Interviewer: The target is L-2,4-diaminobutyric acid acetyltransferase from Betaproteobacteria.

Target sequence: MTIEVYSEQNIQIKKPTISYGLQIAVLVKNCPPLDLNSTYHYFIQSHYFSETCAIAVNEDDKVLGYVSGFTNPKDHKTLFIWQVAISECSRGKSLATKLIHFILRHHDIEFIETTITQDNKASQSLFKKISKDLETEITEVSFLDKSKHFSNQHDSEYLFRIGPLKTPKEKNENI

Starting binder: MEKVYMAGFNLLIMADRFIEDGTVPKEDLKEYKETLDEFKEEIEKMKKDPKYTENEVKIQEAKYEAYNAYYELLKAN

Computed backbone of the complex, before any changes:
Amino acid sequence: MTIEVYSEQNIQIKKPTISYGLQIAVLVKNCPPLDLNSTYHYFIQSHYFSETCAIAVNEDDKVLGYVSGFTNPKDHKTLFIWQVAISECSRGKSLATKLIHFILRHHDIEFIETTITQDNKASQSLFKKISKDLETEITEVSFLDKSKHFSNQHDSEYLFRIGPLKTPKEKNENI
Amino acid sequence: MEKVYMAGFNLLIMADRFIEDGTVPKEDLKEYKETLDEFKEEIEKMKKDPKYTENEVKIQEAKYEAYNAYYELLKAN
């Protein structure tokens, strides 16, 4: 099992397991505007998708951050990021970036994709910062339209694409 | 239906309700704790029964750890 320890405030970053599933659900519930998924979803994500997910835990084994994603089955060098949830007390510490770096270090990923609504400025700012930290480009295209795809029941989703990314060795010069 | 799976299913239903609602009445917390204890008991029986693989047992134990961690969170308010 791969574990990376970030000693800032004694935070460990590691792959999730089923045992964290309820803590993850609670964290996501406390991170509007994220959609809360079922407990079953977080069990499945933590068990079967653990290789492309990451959690940050403190000394008391409390989950402070969560990133979920998967590699595109038709292009396994593209990582899709599904949810990014950071506890309120841990915000402003670049924890989301550290979690995403953890995932990237263990996979040969050339592109990151995510979907973001137009008025979610916090997520847009996060992924723009990530592209700058990774010294690469970010692009945005229409993906799912409110009227055409959601029957006006959900805001339009825009596909953000970050890349091309450097190799894992180039990304982590201090290991 | 095997008692271990029924207890696990009941915990799943309760946890989903509690997290969605954001509050847990005292009676519901008591029911959750009773079901959690039953789940643990049934897992211990599972461990002794040769029809279950080690992996099947480990999955139920990991679920127990998740449900128990959530109980401790609920107790702390």
């Amino acid at each position: 099992m791969t574990i990376e320890v970030y000693s800032e405030q004694n935070i460990q970053i590691k792959k999730p397991t089923i045992s964290y599933g309820l803590q993850i659900a609670v964290l996501v519930k406390n991170c509007p505007p994220l959609d809360l998924n079922s407990t079953y979803h977080y069990f499945i994500q933590s068990h079967y998708f653990s290789e492309t997910c990451a959690i940050a835990v403190n000394e008391d084994d409390k989950v402070l951050g969560y990133v979920s994603g998967f590699t595109n089955p038709k292009d396994h060098k593209t990582l899709f990021i599904w949810q990014v949830a950071i506890s309120e007390c841990s915000r402003g510490k670049s924890l989301a970036t550290k979690l995403i770096h953890f995932i990237l270090r263990h996979h040969d990923i050339e592109f990151i994709e995510t979907t973001i609504t137009q008025d979610n400025k916090a997520s847009q700012s996060l992924f723009k910062k990530i592209s700058k930290d990774l010294e690469t480009e970010i692009t945005e295209v229409s993906f799912l339209d409110k009227s055409k795809h959601f029957s006006n029941q959900h805001d339009s989703e825009y596909l953000f694409r970050i890349g091309p990314l450097k190799t894992p060795k180039e990304k982590n010069e201090n290991i | 239906m095997e008692k271990v799976y029924m207890a696990g299913f009941n915990l799943l239903i309760m946890a989903d309700r509690f997290i969605e609602d954001g509050t847990v009445p005292k009676e519901d917390l008591k029911e959750y704790k009773e079901t959690l204890d039953e789940f643990k008991e049934e897992i211990e029986k599972m461990k002794k029964d040769p029809k279950y693989t080690e992996n099947e047992v480990k999955i139920q134990e990991a679920k127990y750890e998740a449900y128990n961690a959530y109980y401790e969170l609920l107790k702390a308010n």

Designer: Every structure and outcome here is a computed prediction, not a laboratory measurement.

Interviewer: The first trial changes the binder's isoleucine 19 to lysine, glutamate 20 to aspartate, alanine 62 to lysine and tyrosine 70 to valine. On the target, Ile19 touches Ala25, Val26, Lys29 and Leu36; Glu20's backbone hydrogen-bonds to Lys29; Ala62 meets Ile18; and Tyr70 covers Leu22 and Val26. Any binding penalty?

Designer: Yes, a large predicted one, with no reliable placement of the binder. Putting a positive charge on a greasy patch beside the target's Lys29 may hurt, though the four mutations can't be separated.

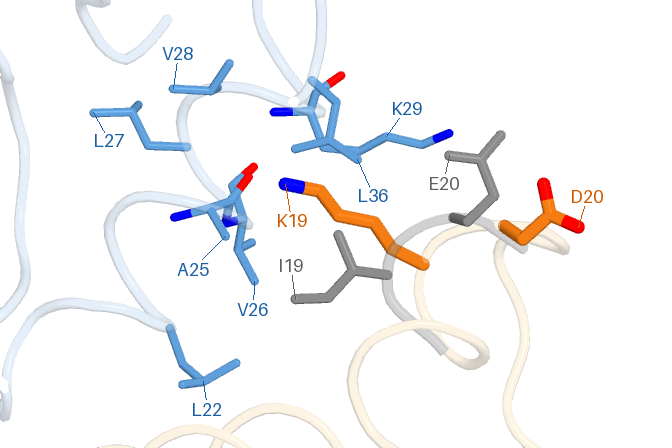
Isoleucine 19 to lysine and glutamate 20 to aspartate, overlaid on the baseline pose, with old side chains gray, new ones orange and target residues, including Val26, Lys29 and Leu36, blue. Dashes in these pictures mark polar contacts in a single prediction; the text counts only contacts that most of the models share.

Interviewer: Binder Glu65, in helix 3, grazes the target's Ser19. What's the effect of glutamate 65 to threonine?

Designer: Negative, and strongly so in the prediction. Threonine actually sits closer against Ser19, so contacts don't explain it. Its branched side chain may suit the helix less well.

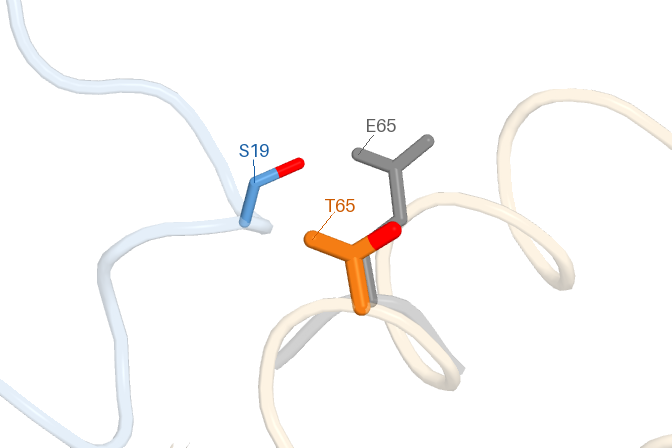
Glutamate 65 to threonine beside the target's Ser19.

Interviewer: Consider leucine 12 to tyrosine, isoleucine 59 to proline, lysine 63 to aspartate and glutamate 65 to aspartate. Leu12 rests on the target's Thr39 and Phe43, Lys63 also on Phe43, while Ile59 brushes Ile18 and His47, and Glu65 brushes Ser19. Worth it?

Designer: Probably not; binding is predicted to fall sharply, and no convincing complex emerges. Proline and two aspartates, all poor helix formers, could unsettle helix 3, and tyrosine may crowd position 12.

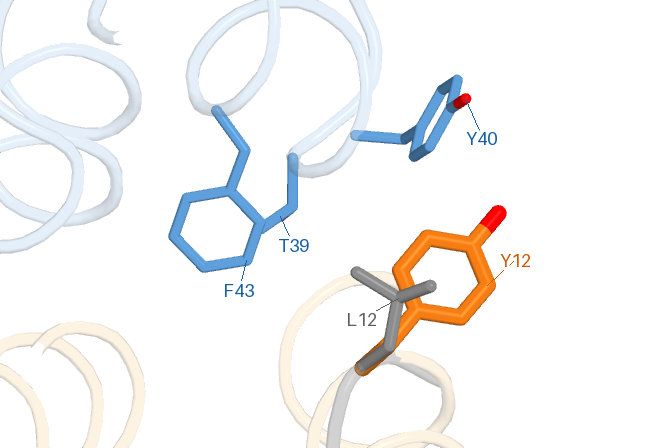
Leucine 12 to tyrosine, overlaid on the baseline pose near the target's Thr39, Tyr40 and Phe43.

Interviewer: Binder Asp16 hydrogen-bonds to target Thr39, including its backbone, and Ile19, Glu20 and Ala62 keep their starting contacts. What's the likely effect of aspartate 16 to glycine, isoleucine 19 to alanine, glutamate 20 to glutamine and alanine 62 to valine?

Designer: Likely a large loss in binding, with the pose left uncertain. Glycine lacks aspartate's hydrogen-bonding side chain and alanine covers little of the hydrophobic patch, so helix 1 plausibly loses two anchors at once.

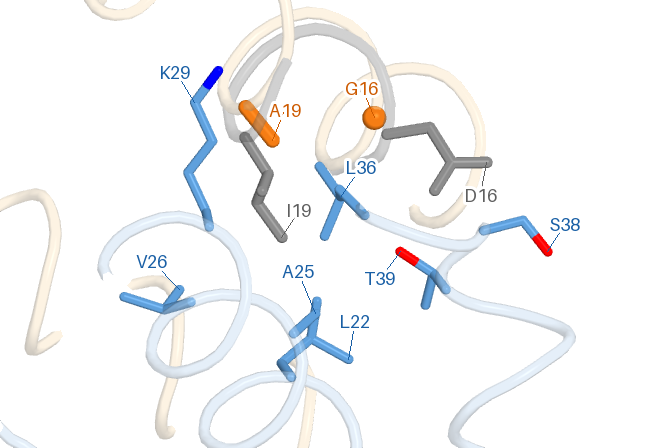
Isoleucine 19 to alanine and aspartate 16 to glycine, overlaid on the baseline pose by the target's Val26, Leu36 and Thr39.

Interviewer: Binder Leu12, in helix 1, lies against the target's Thr39 and Phe43. Does leucine 12 to tryptophan alone make a better binder?

Designer: No, a much worse one by prediction, with no dependable pose. The rigid double ring probably doesn't fit, which would agree with the tyrosine variant.

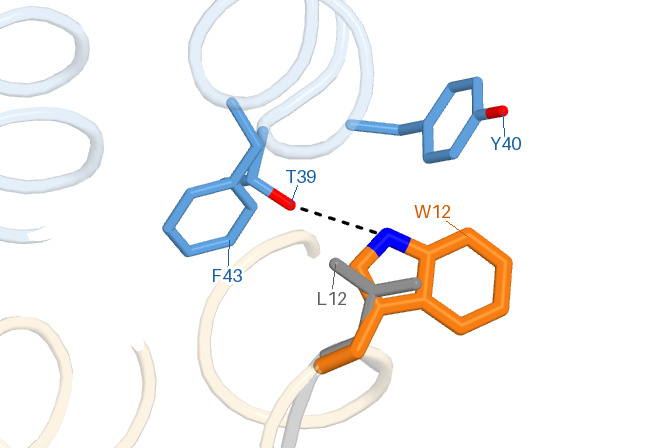
Leucine 12 to tryptophan near the target's Thr39, Tyr40 and Phe43.

Interviewer: At that same spot by the target's Thr39 and Phe43, any penalty from leucine 12 to methionine?

Designer: None; it's a predicted bonus, and this becomes the baseline. Met12 only brushes the target's Thr39 and Tyr40, so extra contact isn't the explanation. A flexible, unbranched chain may let the helices settle where leucine or a ring gets in the way.

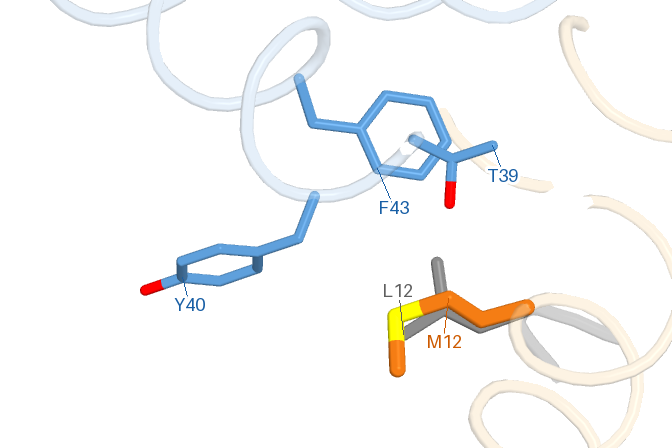
Leucine 12 to methionine beside the target's Thr39, Tyr40 and Phe43.

Interviewer: Now alanine 15 to valine, alanine 62 to leucine, lysine 63 to arginine and alanine 66 to arginine. On the target, Ala15 skims Leu22 and Thr39, Ala62 meets Ile18, Lys63 touches Ile18 and Phe43, and Ala66 touches Ser19 and Phe43. The effect?

Designer: Negative: a steep predicted drop, without a trustworthy pose. Three alanines grow where the proteins approach closely, so crowding is a reasonable guess, though no single mutation can be blamed.

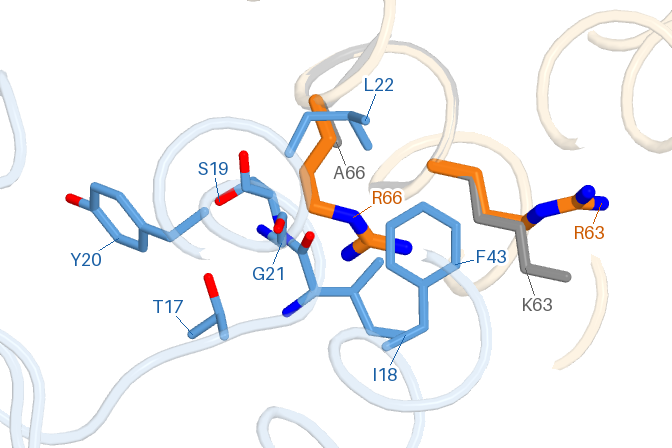
Alanine 66 to arginine and lysine 63 to arginine, overlaid on the baseline pose near the target's Ile18, Ser19 and Phe43.

Interviewer: Binder Lys63 lies along the target's Ile18 and Phe43. Is lysine 63 to leucine worth it?

Designer: Probably not; predicted binding falls a long way. Leucine touches both residues too. Elsewhere, binder Ala15 gains contact with target Leu22, and binder Asp16 loses it with target Ser38. That hardly explains the size of the loss. Perhaps lysine's slender stem covers the hydrophobic surface while its charged tip stays in water.

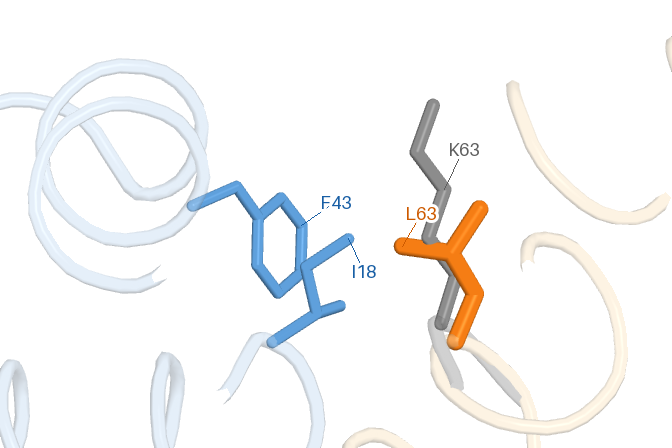
Lysine 63 to leucine against the target's Ile18 and Phe43.

Interviewer: Binder Glu20 hydrogen-bonds through its backbone to target Lys29. What's the likely effect of glutamate 20 to arginine?

Designer: Likely no real change, so the baseline keeps glutamate. Arg20 makes the same bond. Because the backbone supplies it, even reversing the side chain's charge seems to matter little.

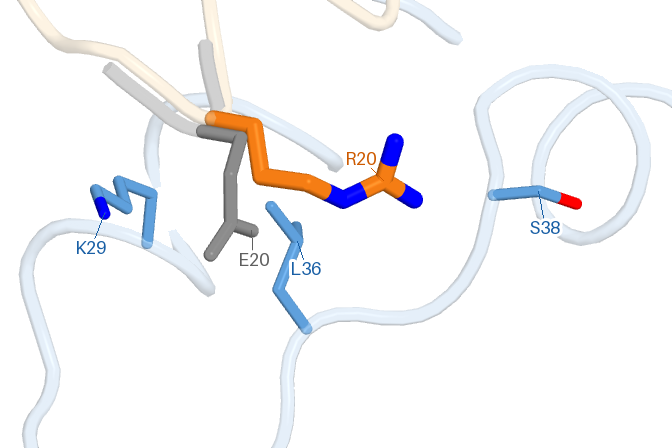
Glutamate 20 to arginine near the target's Lys29, Leu36 and Ser38.

Interviewer: Take glutamate 2 to proline, tyrosine 67 to phenylalanine, alanine 69 to glutamine and leucine 73 to methionine. Glu2, in a loop, and Ala69 have no lasting target contact. Tyr67 sits on the target's Leu22 and Phe43, and Leu73 on Val26. A better binder?

Designer: Yes, by prediction, and all four join the baseline. Gln69 adds a hydrogen bond to target Gln23. Phe67 and Met73 keep their predecessors' contacts, Pro2 stays clear of the target, and binder Met12 now reaches target Phe43. The new bond may help, as may removing a hydroxyl from hydrophobic surroundings, but neither is tested alone.

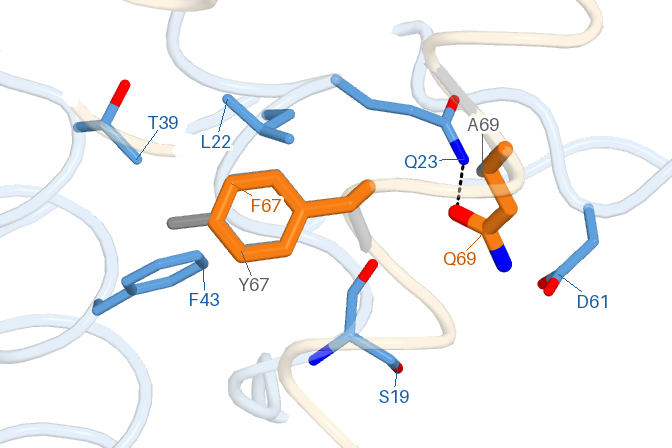
Tyrosine 67 to phenylalanine and alanine 69 to glutamine by the target's Leu22, Gln23 and Phe43.

Interviewer: Binder Ala66 now nestles among the target's Ser19, Leu22 and Phe43. Any penalty from alanine 66 to tryptophan?

Designer: Yes, a heavy predicted penalty, and the binder finds no settled position. A space that suits a methyl group probably can't take tryptophan without pushing the proteins apart.

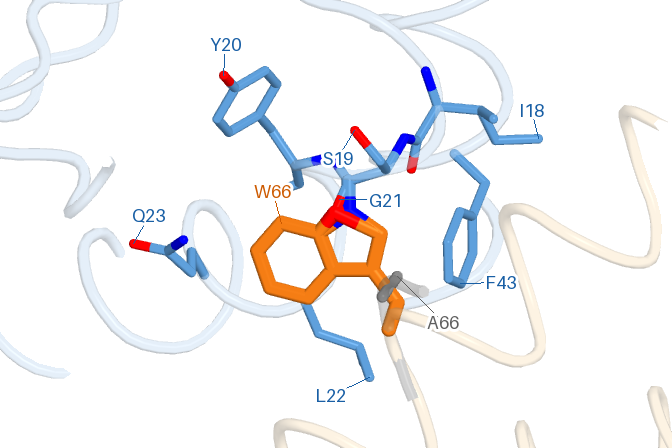
Alanine 66 to tryptophan amid the target's Ser19, Leu22 and Phe43.

Interviewer: What about isoleucine 19 to aspartate, lysine 63 to leucine, alanine 66 to glutamate and glutamine 69 to histidine? On the target, Ile19 covers the patch around Val26, Lys63 and Ala66 share Phe43, and Gln69 bonds to Gln23. In a word?

Designer: Negative, by a wide predicted margin, with no credible pose. Two acidic groups land on largely nonpolar surfaces, where shedding their water should be costly. The set also includes Leu63, already unfavorable alone.

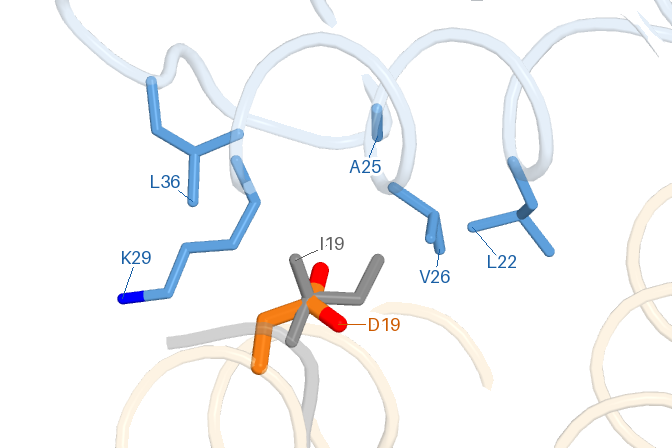
Isoleucine 19 to aspartate, overlaid on the baseline pose by the target's Ala25, Val26, Lys29 and Leu36.

Interviewer: Consider alanine 15 to glycine, isoleucine 59 to alanine, alanine 66 to isoleucine and phenylalanine 67 to leucine. Ala15, Ala66 and Phe67 all touch the target's Leu22, the latter two also Phe43, and Ile59 rests on Ile18 and His47. Worth it?

Designer: Probably not; expected binding plunges and the placement becomes unreliable. Three side chains shrink, possibly leaving gaps, while isoleucine adds bulk at the tight position 66. Swapping one nonpolar residue for another needn't preserve the fit.

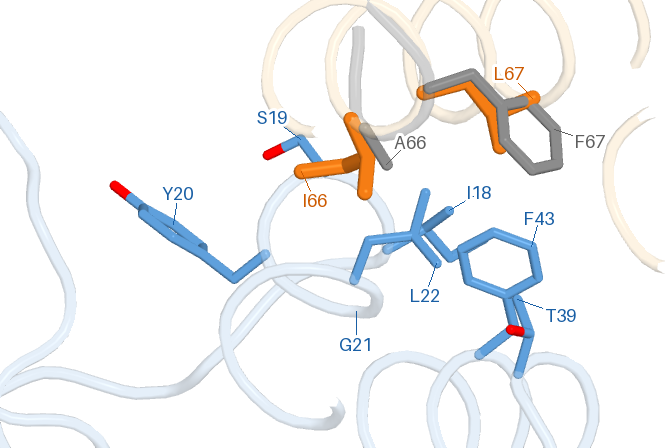
Alanine 66 to isoleucine and phenylalanine 67 to leucine, overlaid on the baseline pose near the target's Ser19, Leu22 and Phe43.

Interviewer: On the target, Leu22 meets binder Ala15, Ile18 meets binder Ala62 and Lys63, and Ser19 meets binder Glu65. What's the likely effect of alanine 15 to glutamate, alanine 62 to histidine, lysine 63 to glutamate and glutamate 65 to aspartate?

Designer: Likely a major loss, with no well-defined complex. Larger polar groups replace two alanines facing hydrophobic residues, and position 63 reverses charge. Any of these might contribute.

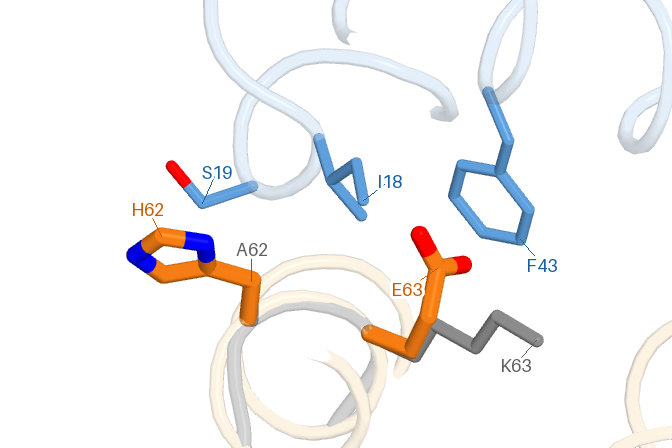
Lysine 63 to glutamate and alanine 62 to histidine, overlaid on the baseline pose by the target's Ile18, Ser19 and Phe43.

Interviewer: Take isoleucine 19 to glycine, glutamate 65 to glutamine, tyrosine 70 to alanine and methionine 73 to arginine. Ile19, Tyr70 and Met73 all touch the target's Val26, and Glu65 touches Ser19. Does this make a better binder?

Designer: No, a far worse one in the prediction, and it docks differently. Gly19 grazes target Gly92, Ala70 grazes target Arg91, Arg73 sits near that same positive residue, and Gln65 makes no consistent contact. Stripping the hydrophobic cover from Val26 probably releases the binder from its original site.

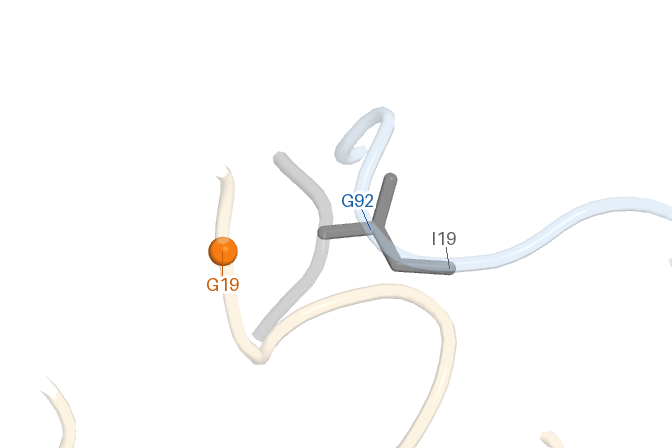
Isoleucine 19 to glycine near the target's Gly92, with the baseline binder overlaid on the variant's pose.

Interviewer: Binder Lys63 still touches the target's Ile18 and Phe43. On the present baseline, any penalty from lysine 63 to leucine?

Designer: Yes, again a large predicted one. Leucine keeps both contacts, and binder Asp16 even gains some against target Thr39. The cause remains unclear, but the preference for lysine holds in two backgrounds.

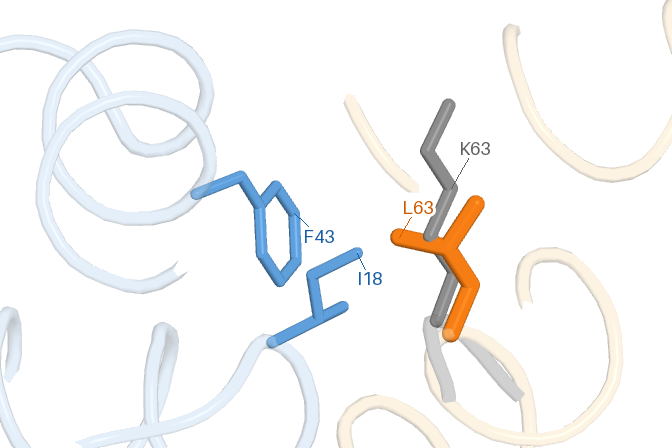
Lysine 63 to leucine beside the target's Ile18 and Phe43.

Interviewer: Now glutamate 20 to phenylalanine, isoleucine 59 to leucine, lysine 63 to leucine and alanine 66 to serine. Glu20 bonds to the target's Lys29, and the other three line its surface from His47 and Ile18 to Phe43 and Leu22. In a word?

Designer: Negative, with a large predicted fall. Phe20 keeps the backbone bond, Leu63 keeps its contacts, and Ser66 adds hydrogen bonds to the backbone of target Ser19 and Leu22. However, Leu59 only skims Ile18, binder Ile19 loses target Lys29, and binder Asp16 shifts its packing from Ser38 to Thr39. Leu63 could account for the fall by itself, so serine's merit stays unknown.

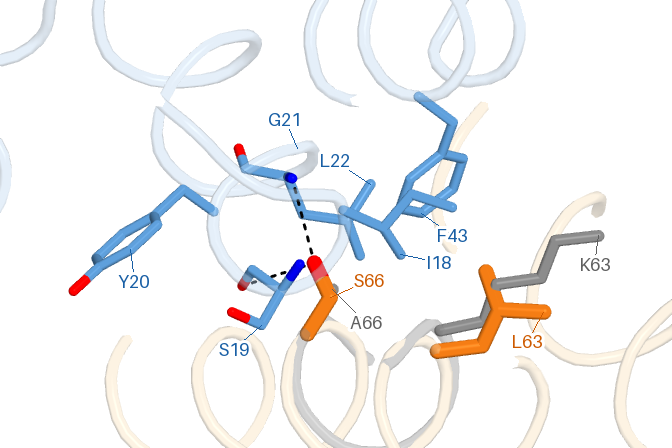
Alanine 66 to serine and lysine 63 to leucine near the target's Ile18, Ser19, Leu22 and Phe43.

Interviewer: Which design comes out best overall?

Designer: The one carrying Pro2, Met12, Phe67, Gln69 and Met73. It is predicted to bind far better than the start, with a confidently modelled interface.

Its sequence: MPKVYMAGFNLMIMADRFIEDGTVPKEDLKEYKETLDEFKEEIEKMKKDPKYTENEVKIQEAKYEAFNQYYEMLKAN

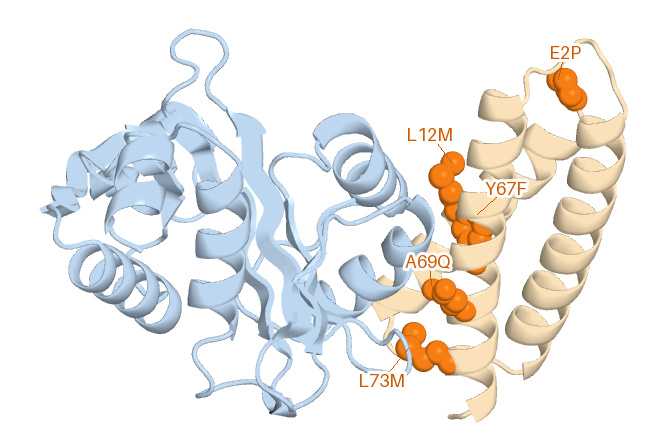
The final complex, with the target pale blue, the binder pale orange and side chains that differ from the start as orange spheres.

Interviewer: So what does this target want from a binder?

Designer: The predictions favor two helices fitted closely over a mostly hydrophobic surface. Binder Ile19, Tyr70 and Met73 cover the target's Val26, Phe67 spans Leu22 and Phe43, and Ile59 meets Ile18 and His47. Flexible methionine suits position 12, against target Tyr40 and Phe43. Alanine fits the close approaches at 15, 62 and 66, although only 66 is probed alone.

Among polar residues, they favor keeping binder Asp16 bonded to target Thr39 and Gln69 to Gln23, along with Lys63 and Glu65. Position 20 binds target Lys29 through its backbone and accepts either glutamate or arginine.

They argue against tryptophan at 12 or 66, leucine at 63 and threonine at 65. With less certainty, since those mutations come in groups, they also argue against shrinking or charging the residues over Val26, and against putting helix breakers in the binding helices.